Designing a minibinder against a bS18 acetyltransferase

The binder covers a surface of neighboring strands and flanking loops on the [ribosomal protein bS18]-alanine N-acetyltransferase of Gammaproteobacteria. All structures here are predicted, and the outcomes are computed from them rather than measured.

Target sequence: MSAVLKQPAVSLRPMDPSDLSAIMAIEHRAYDYPWSEGVFLDCLRVGYCCWVCTNGEAIVGYAVMSVGGGEAHLLNICVSPEFRRQGLGRRLLDHMLDLAQQHNSDMALLEVRASNLAAIGLYRSMGFNEVGLRMGYYPAPNGKEDAIILARSLML

Starting binder, 67 residues: RLEAGKIYKANKVFKGRKFILLYRLDGDNLVIHVFDSNGNARQFVYPVEPDPDVEKYLLKALEDFLQ

The predicted pose of the binder on its target:
């Protein structure tokens, strides 16, 4: 028997309402200020690009993106804390950017907490550039935290 | 005219090439990010008068990008 296991059976598929119980468990572990289940349901209802990353049958990450007017806005992207630092964030983001191009977007945009240096590093490595700042955009224990606005061209 | 802090987008064709410009008013400066179709991006910052002629500065940013 080979002792070398294949890469985890990581795959990407559209989010379904039946996924939300597992998604909410991750969301609450990942964030001090999680989205509600209702917000995820609204995103599905309005037809945003909502996808999950699975390892076998288990949901280990998800992303929500709106597309319109030639722009893609990445609204939420999360990898379960237990599966971080395994390239899943990059893989999920690559997939979402490919979807944005399929929906005729020429620019992708997102907001990120100024303190989230790991996420900012990932986004920069994937061609995102800082294009703005929203002061006090995010709630924080001692008041508010700024958001950095990042953008990347999707032009071919 | 431009609302402070709001990011605006313009799609431009300049010298036969496609560009996207993201721009905002930041105090007395017009901040312009120029994106080309090859994955390059550059920031330009221009001091401006109140109610600036934005198209003038978008053109200047494209010229400066190509230098």
């Amino acid at each position: 028997m080979s002792a070398v296991l294949k890469q985890p059976a990581v795959s990407l598929r559209p989010m379904d309402p039946s996924d939300l119980s597992a998604i909410m468990a991750i969301e609450h572990r990942a964030y001090d200020y999680p989205w509600s289940e209702g917000v995820f349901l609204d995103c599905l209802r309005v037809g945003y690009c909502c996808w999950v990353c699975t390892n076998g049958e288990a949901i280990v990450g998800y992303a929500v993106m709106s597309v319109g007017g030639g722009e893609a806005h990445l609204l939420n992207i999360c990898v379960s804390p237990e599966f971080r630092r395994q390239g899943l964030g990059r893989r999920l983001l690559d997939h979402m950017l490919d979807l944005a191009q399929q929906h005729n977007s020429d620019m992708a945009l997102l907001e990120v907490r100024a303190s989230n240096l790991a996420a900012i590093g990932l986004y920069r490595s994937m061609g995102f550039n800082e294009v703005g700042l929203r002061m006090g955009y995010y709630p924080a224990p001692n008041g508010k935290e700024d958001a950095i606005i990042l953008a990347r061209s999707l032009m071919l | 005219r431009l609302e402070a802090g709001k990011i605006y987008k313009a799609n431009k064709v300049f010298k036969g090439r496609k560009f996207i410009l993201l721009y905002r008013l930041d105090g007395d400066n017009l901040v312009i990010h120029v994106f080309d179709s090859n994955g390059n991006a550059r920031q330009f910052v221009y001091p401006v008068e109140p109610d600036p002629d934005v198209e003038k500065y978008l053109l200047k940013a494209l010229e400066d990008f190509l230098q």

Each candidate makes one swap in the binder and is compared with the best design so far.

Problem: What does Gly5→Tyr, in a binder loop, do to the starting design?

Solution: Predicted binding is stronger, and the swap is kept. Neither residue makes a consistent target contact in this comparison, so the contacts leave the gain unexplained.

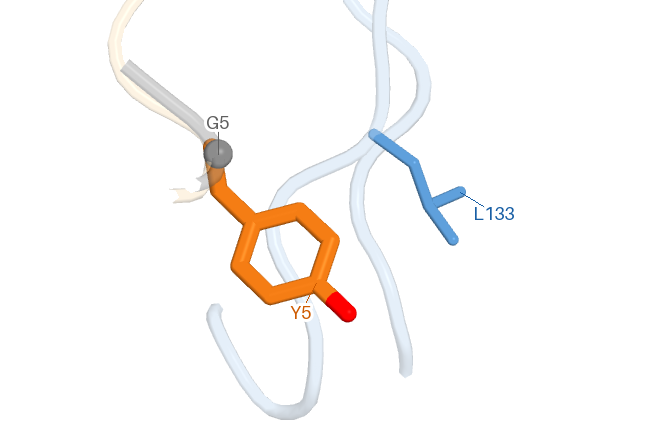
Gly5→Tyr near target Leu133, with the old residue in gray, the new in orange and the target in blue. Dashes in these pictures mark polar contacts in a single prediction; the text goes by what most predictions agree on, which may be fewer bonds.

Problem: How does His33→Asn fare in the binder's third strand?

Solution: It is computed to be favorable and is carried forward. Both side chains rest against target Val131, so no new contact accounts for the gain. The smaller amide may simply fit better.

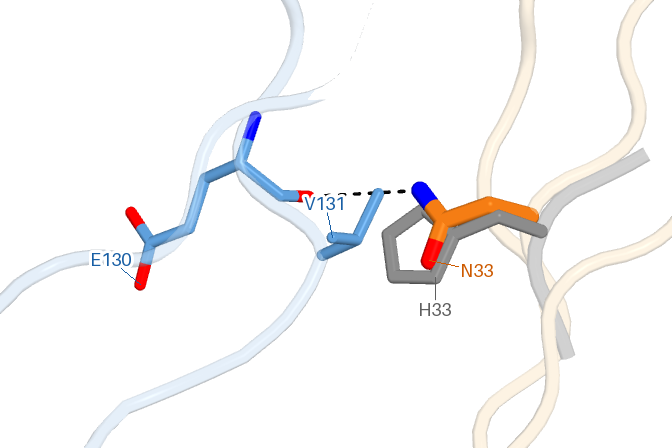
His33→Asn beside target Glu130 and Val131.

Problem: What follows from Ala10→Val in the first strand?

Solution: Predicted affinity rises, and Val10 joins Tyr5 and Asn33 in the best design so far. Neither alanine nor valine engages the target, and binder Ser37 loses its contact with target Met155. Valine's preference for strands may steady the binder itself.

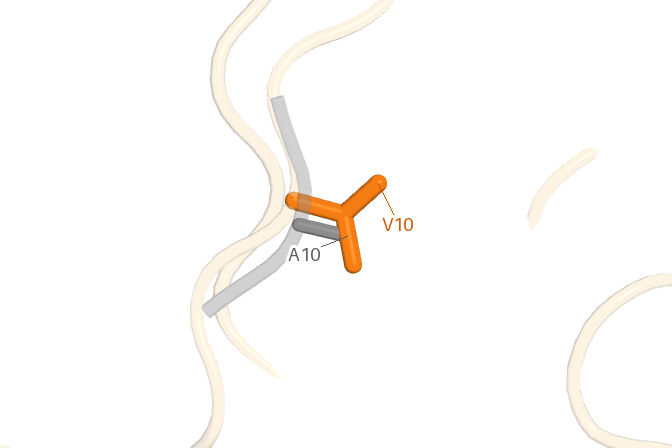
Ala10→Val, with no target residue close enough to draw.

Problem: Does the loop swap Ser37→Ala matter?

Solution: Predicted binding is essentially unchanged, so serine stays. Either residue only grazes target Met155 and Leu156, suggesting that the hydroxyl adds little.

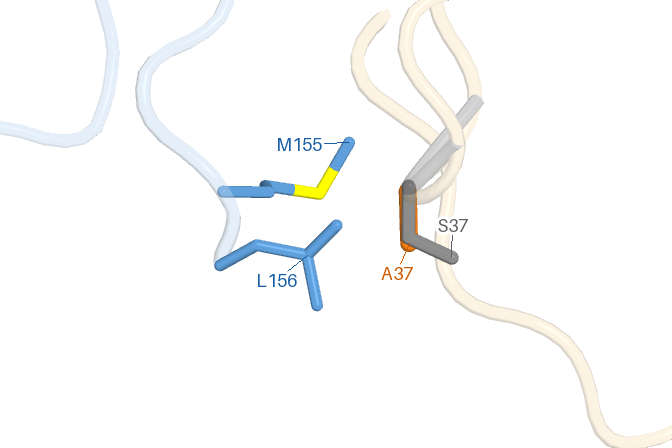
Ser37→Ala next to target Met155 and Leu156.

Problem: What happens with Asp28→Gly in another loop?

Solution: The candidate is computed to be neutral and is set aside. It removes a negative charge, but neither residue has a lasting target contact.

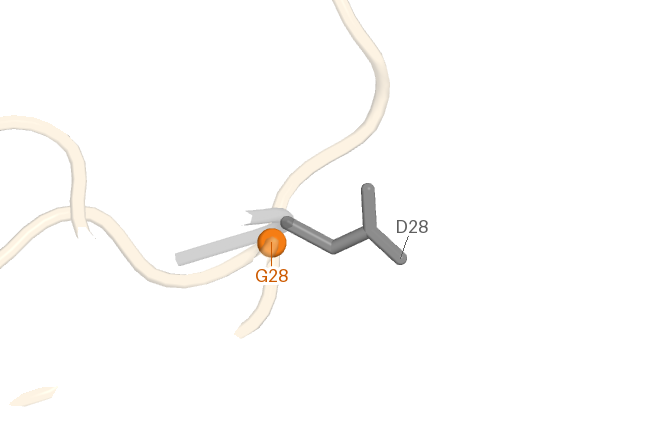
Asp28→Gly, with no target residue in drawing range.

Problem: What is the effect of Glu63→Asp in the binder's helix?

Solution: Predicted affinity holds level, and glutamate remains. The swap shortens the side chain and preserves its charge at a position outside the interface.

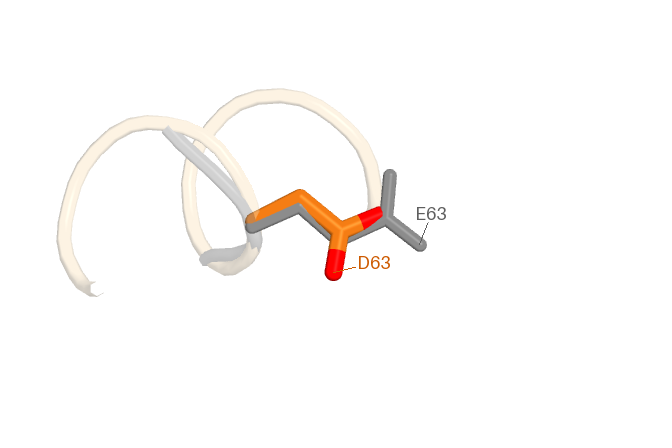
Glu63→Asp, with no target residue near enough to show.

Problem: How does the complex respond to Leu2→Asn in the binder's opening loop?

Solution: The swap is predicted to destabilize the complex and is dropped. Leu2 lies against target Glu71 and Leu109, with a backbone hydrogen bond to Glu71, whereas Asn2 meets target Tyr137 instead. Binder Tyr5 trades the contacts it now shows with target Leu109 and Glu111 for one with Leu133, while binder Lys9 settles against target Glu71 and Met107. A nonpolar side chain may help hold this loop in place.

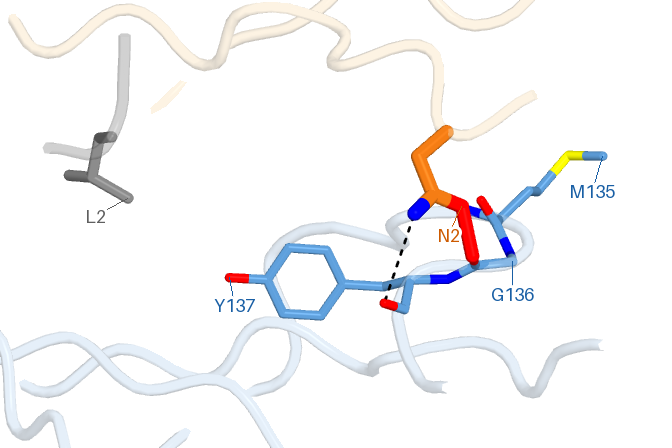
Leu2→Asn near target Met135, Gly136 and Tyr137, with the old binder superimposed on the new pose.

Problem: What comes of the loop swap Pro50→Lys?

Solution: Predicted binding stays about the same, and proline is retained. Neither the rigid ring nor the flexible, charged lysine finds a regular partner on the target.

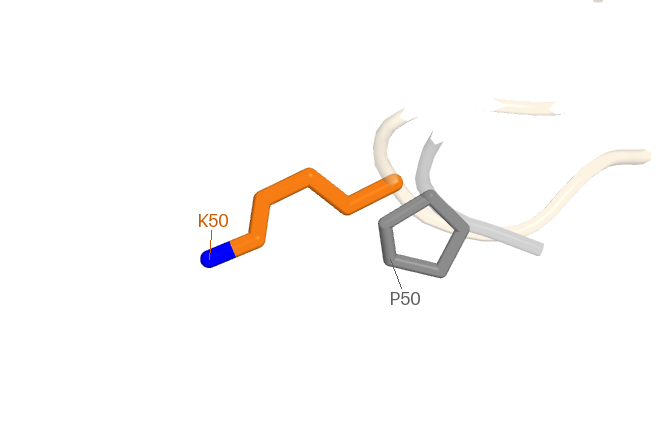
Pro50→Lys, with no target residue close enough to appear.

Problem: What does Asn33→Phe do in the third strand?

Solution: Predicted affinity falls, so Asn33 stays. Here asparagine donates a hydrogen bond to the backbone of target Glu130 and touches Val131. Phenylalanine touches both but cannot make that bond, and binder Leu2 loses its hold on target Glu71 and Leu109. Since asparagine also outdoes histidine, a compact polar group seems to suit this spot better than a ring.

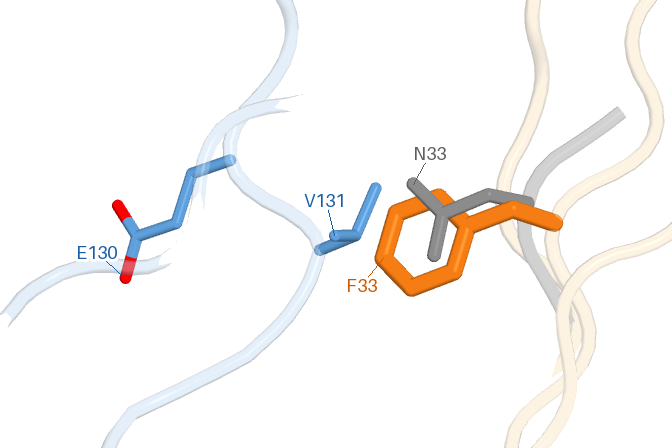
Asn33→Phe alongside target Glu130 and Val131.

Problem: How does Phe35→Gln, farther along that strand, turn out?

Solution: It is computed to be strongly unfavorable and is discarded. Phe35 sits against target Met107, Asn129, Val131 and Ser153. With glutamine, the binder cannot be placed reliably, so the new contacts are unknown. A flexible amide probably cannot replace the ring's broad nonpolar face.

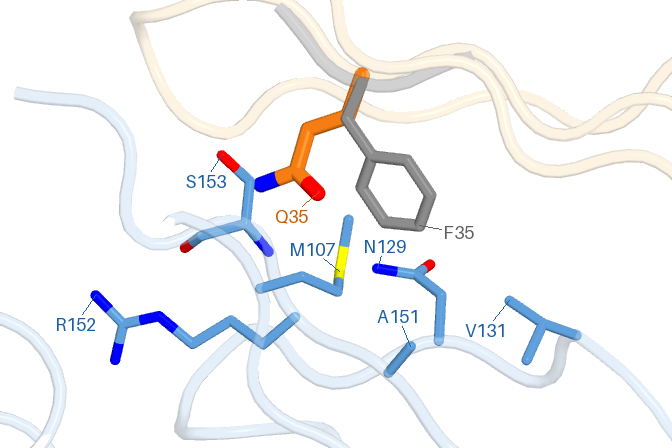
Phe35→Gln overlaid on the earlier design's pose, among target Met107, Asn129, Val131, Ala151, Arg152 and Ser153.

Problem: What is the result of Leu22→Ile in the second strand?

Solution: Predicted binding is weaker, and leucine is kept. Both isomers contact target Met107 and Val131, but branching nearer the backbone may alter the fit. Elsewhere, binder Leu2 lets go of target Glu71 and Leu109, and binder Tyr5 picks up target Met135.

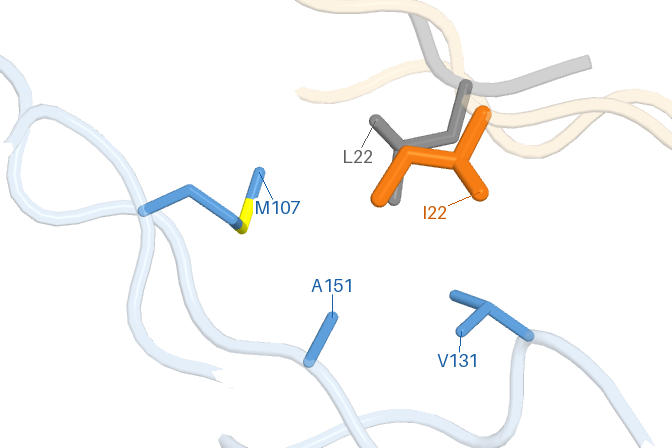
Leu22→Ile facing target Met107, Val131 and Ala151.

Problem: What about Asn11→Arg in the first strand?

Solution: The swap is computed to be unfavorable and is not adopted. A hydrogen bond to target Asp106 becomes a salt bridge, while binder Leu2 again loses its contacts. Binder Lys9 already pairs with Asp106, so another positive charge may offer little in return for a long, flexible side chain.

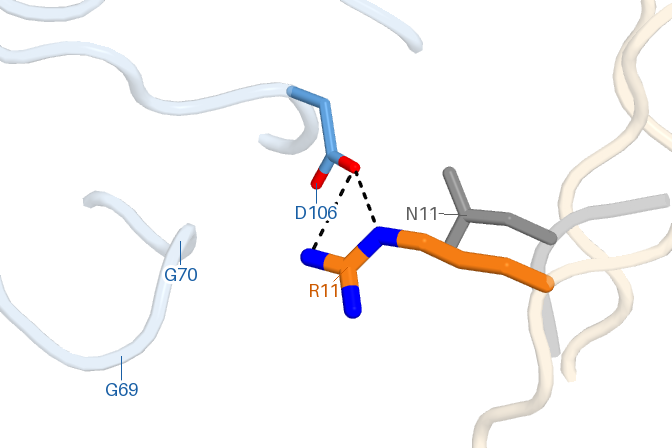
Asn11→Arg near target Gly69, Gly70 and Asp106.

Problem: How does Ile20→Val in the second strand compare?

Solution: Predicted affinity falls sharply, so isoleucine stays. Ile20 touches target Asp106, Met107 and Met155, while valine, one carbon smaller, reaches the methionines but misses Asp106. The size of the loss suggests that this space needs to be filled closely.

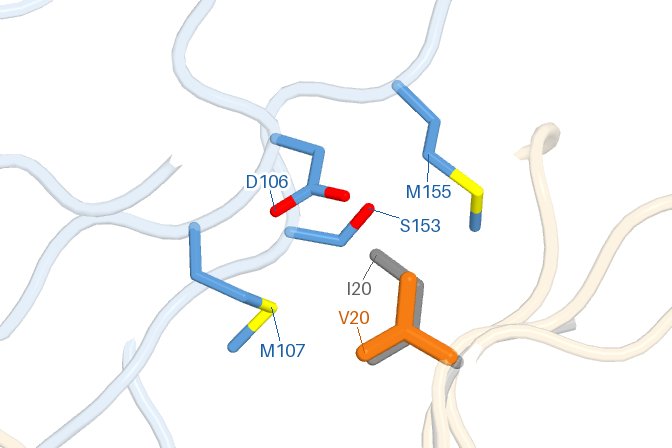
Ile20→Val with target Asp106, Met107, Ser153 and Met155.

Problem: And Ile20→Arg at the same position?

Solution: Predicted binding is much weaker, and the candidate is rejected. Isoleucine's contacts with target Asp106, Met107 and Met155 give way to a complex too uncertain to interpret. Although Asp106 is acidic, a long charged side chain probably sits poorly against the methionines.

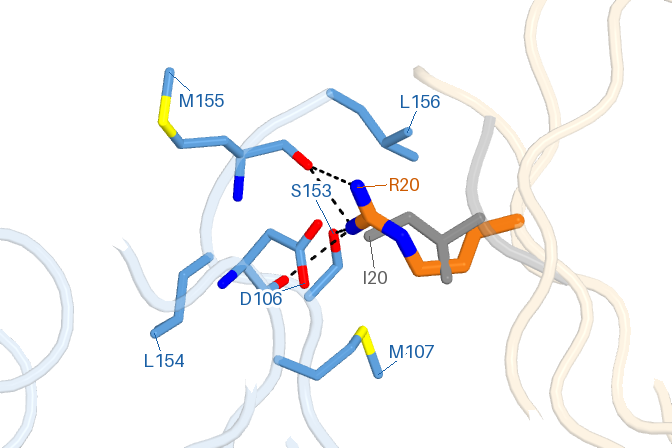
Ile20→Arg among target Asp106, Met107, Ser153, Leu154, Met155 and Leu156.

Problem: What does Ile7→Met do in the loop before the first strand?

Solution: It is predicted to destabilize the complex, and Ile7 remains. Isoleucine spans target Val131 and Ile149, but methionine keeps only Val131. Binder Leu2 and Lys9 also lose their hydrogen bond and salt bridge, respectively, to target Glu71, and binder Tyr5 leaves target Leu109. The branched shape may fit this nonpolar patch better.

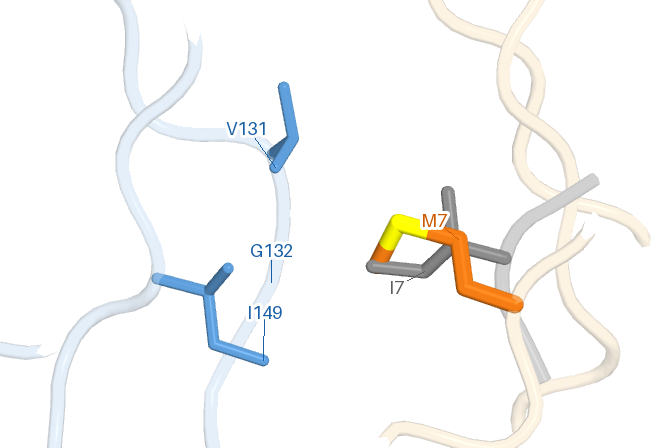
Ile7→Met beside target Val131, Gly132 and Ile149.

Problem: How does Leu22→Met fare in the second strand?

Solution: Predicted affinity falls, so the swap is left behind. Methionine keeps leucine's contacts with target Met107 and Val131, but binder Leu2 detaches from target Glu71 and Leu109. As with isoleucine, shape seems to matter beyond being nonpolar.

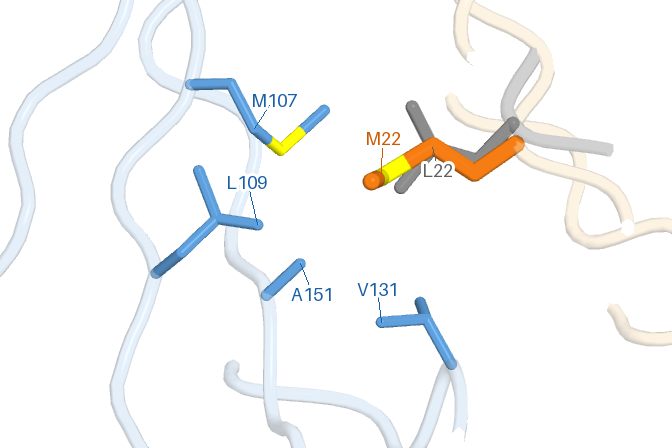
Leu22→Met facing target Met107, Leu109, Val131 and Ala151.

Problem: What follows from Asp36→Ser in the third strand?

Solution: This swap is computed to be unfavorable, and aspartate is retained. Both residues merely brush target Ser153 and Met155, so local contacts do not explain the result. Binder Leu2 loses its contacts here too, a change shared by such different swaps that it may just reflect a mobile chain end.

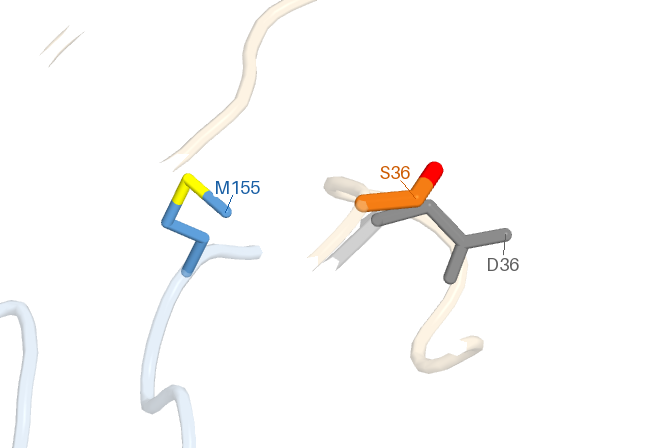
Asp36→Ser near target Met155.

Problem: What is the effect of Phe35→Tyr in the third strand?

Solution: Predicted binding is about equal, so Phe35 stays. Tyrosine still touches target Met107, Asn129 and Ser153, and gains a hydrogen bond to Asn129 while losing Val131. Binder Asn33 shifts its hydrogen bond from target Glu130 to Asn129, and binder Ser37 regains target Met155. Set beside glutamine, this suggests that the aromatic ring is what counts.

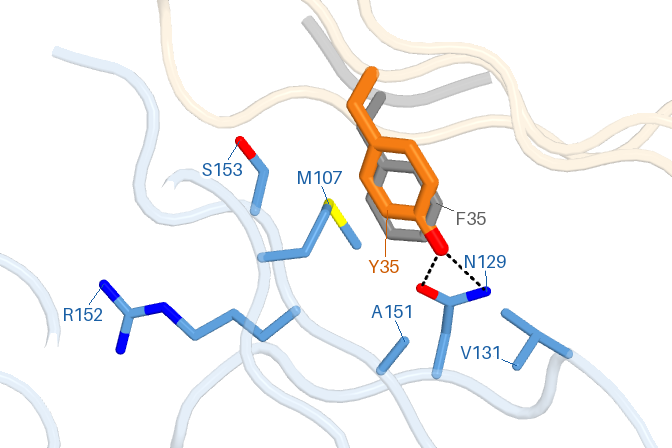
Phe35→Tyr among target Met107, Asn129, Val131, Ala151, Arg152 and Ser153.

The best design overall carries Gly5→Tyr, Ala10→Val and His33→Asn. Its predicted binding is much stronger than that of the starting design, and its interface is modelled with confidence.

Final binder: RLEAYKIYKVNKVFKGRKFILLYRLDGDNLVINVFDSNGNARQFVYPVEPDPDVEKYLLKALEDFLQ

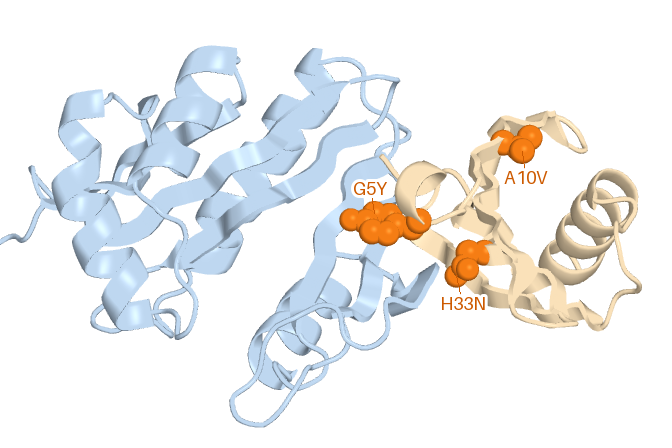
The final complex, with the target in pale blue, the binder in pale orange and the changed side chains as orange spheres.

On this target, the predictions favor close nonpolar packing around Met107, Val131, Ile149 and Met155, supplied by binder Ile7, Ile20, Leu22 and an aromatic ring, phenylalanine or tyrosine, at position 35. They also favor leucine at binder position 2, valine at 10 and tyrosine at 5, which in the final model lies against target Leu109, Arg134 and Ile149 and hydrogen-bonds to Glu111.

Around that core, they favor compact asparagines at binder positions 11 and 33, bonding to target Asp106 and the Glu130 backbone. Binder Lys9 pairs with target Glu71 and Asp106, and binder Arg24 bonds to the target's Val131 backbone, though neither is tested by a swap.

The predictions argue most strongly against valine or arginine at binder position 20 and glutamine at 35. They also disfavor reshaping the side chains at 7 and 22, bulky replacements at 11 and 33, asparagine at 2 and serine at 36. The swaps tried at 28, 37, 50 and 63 make little predicted difference.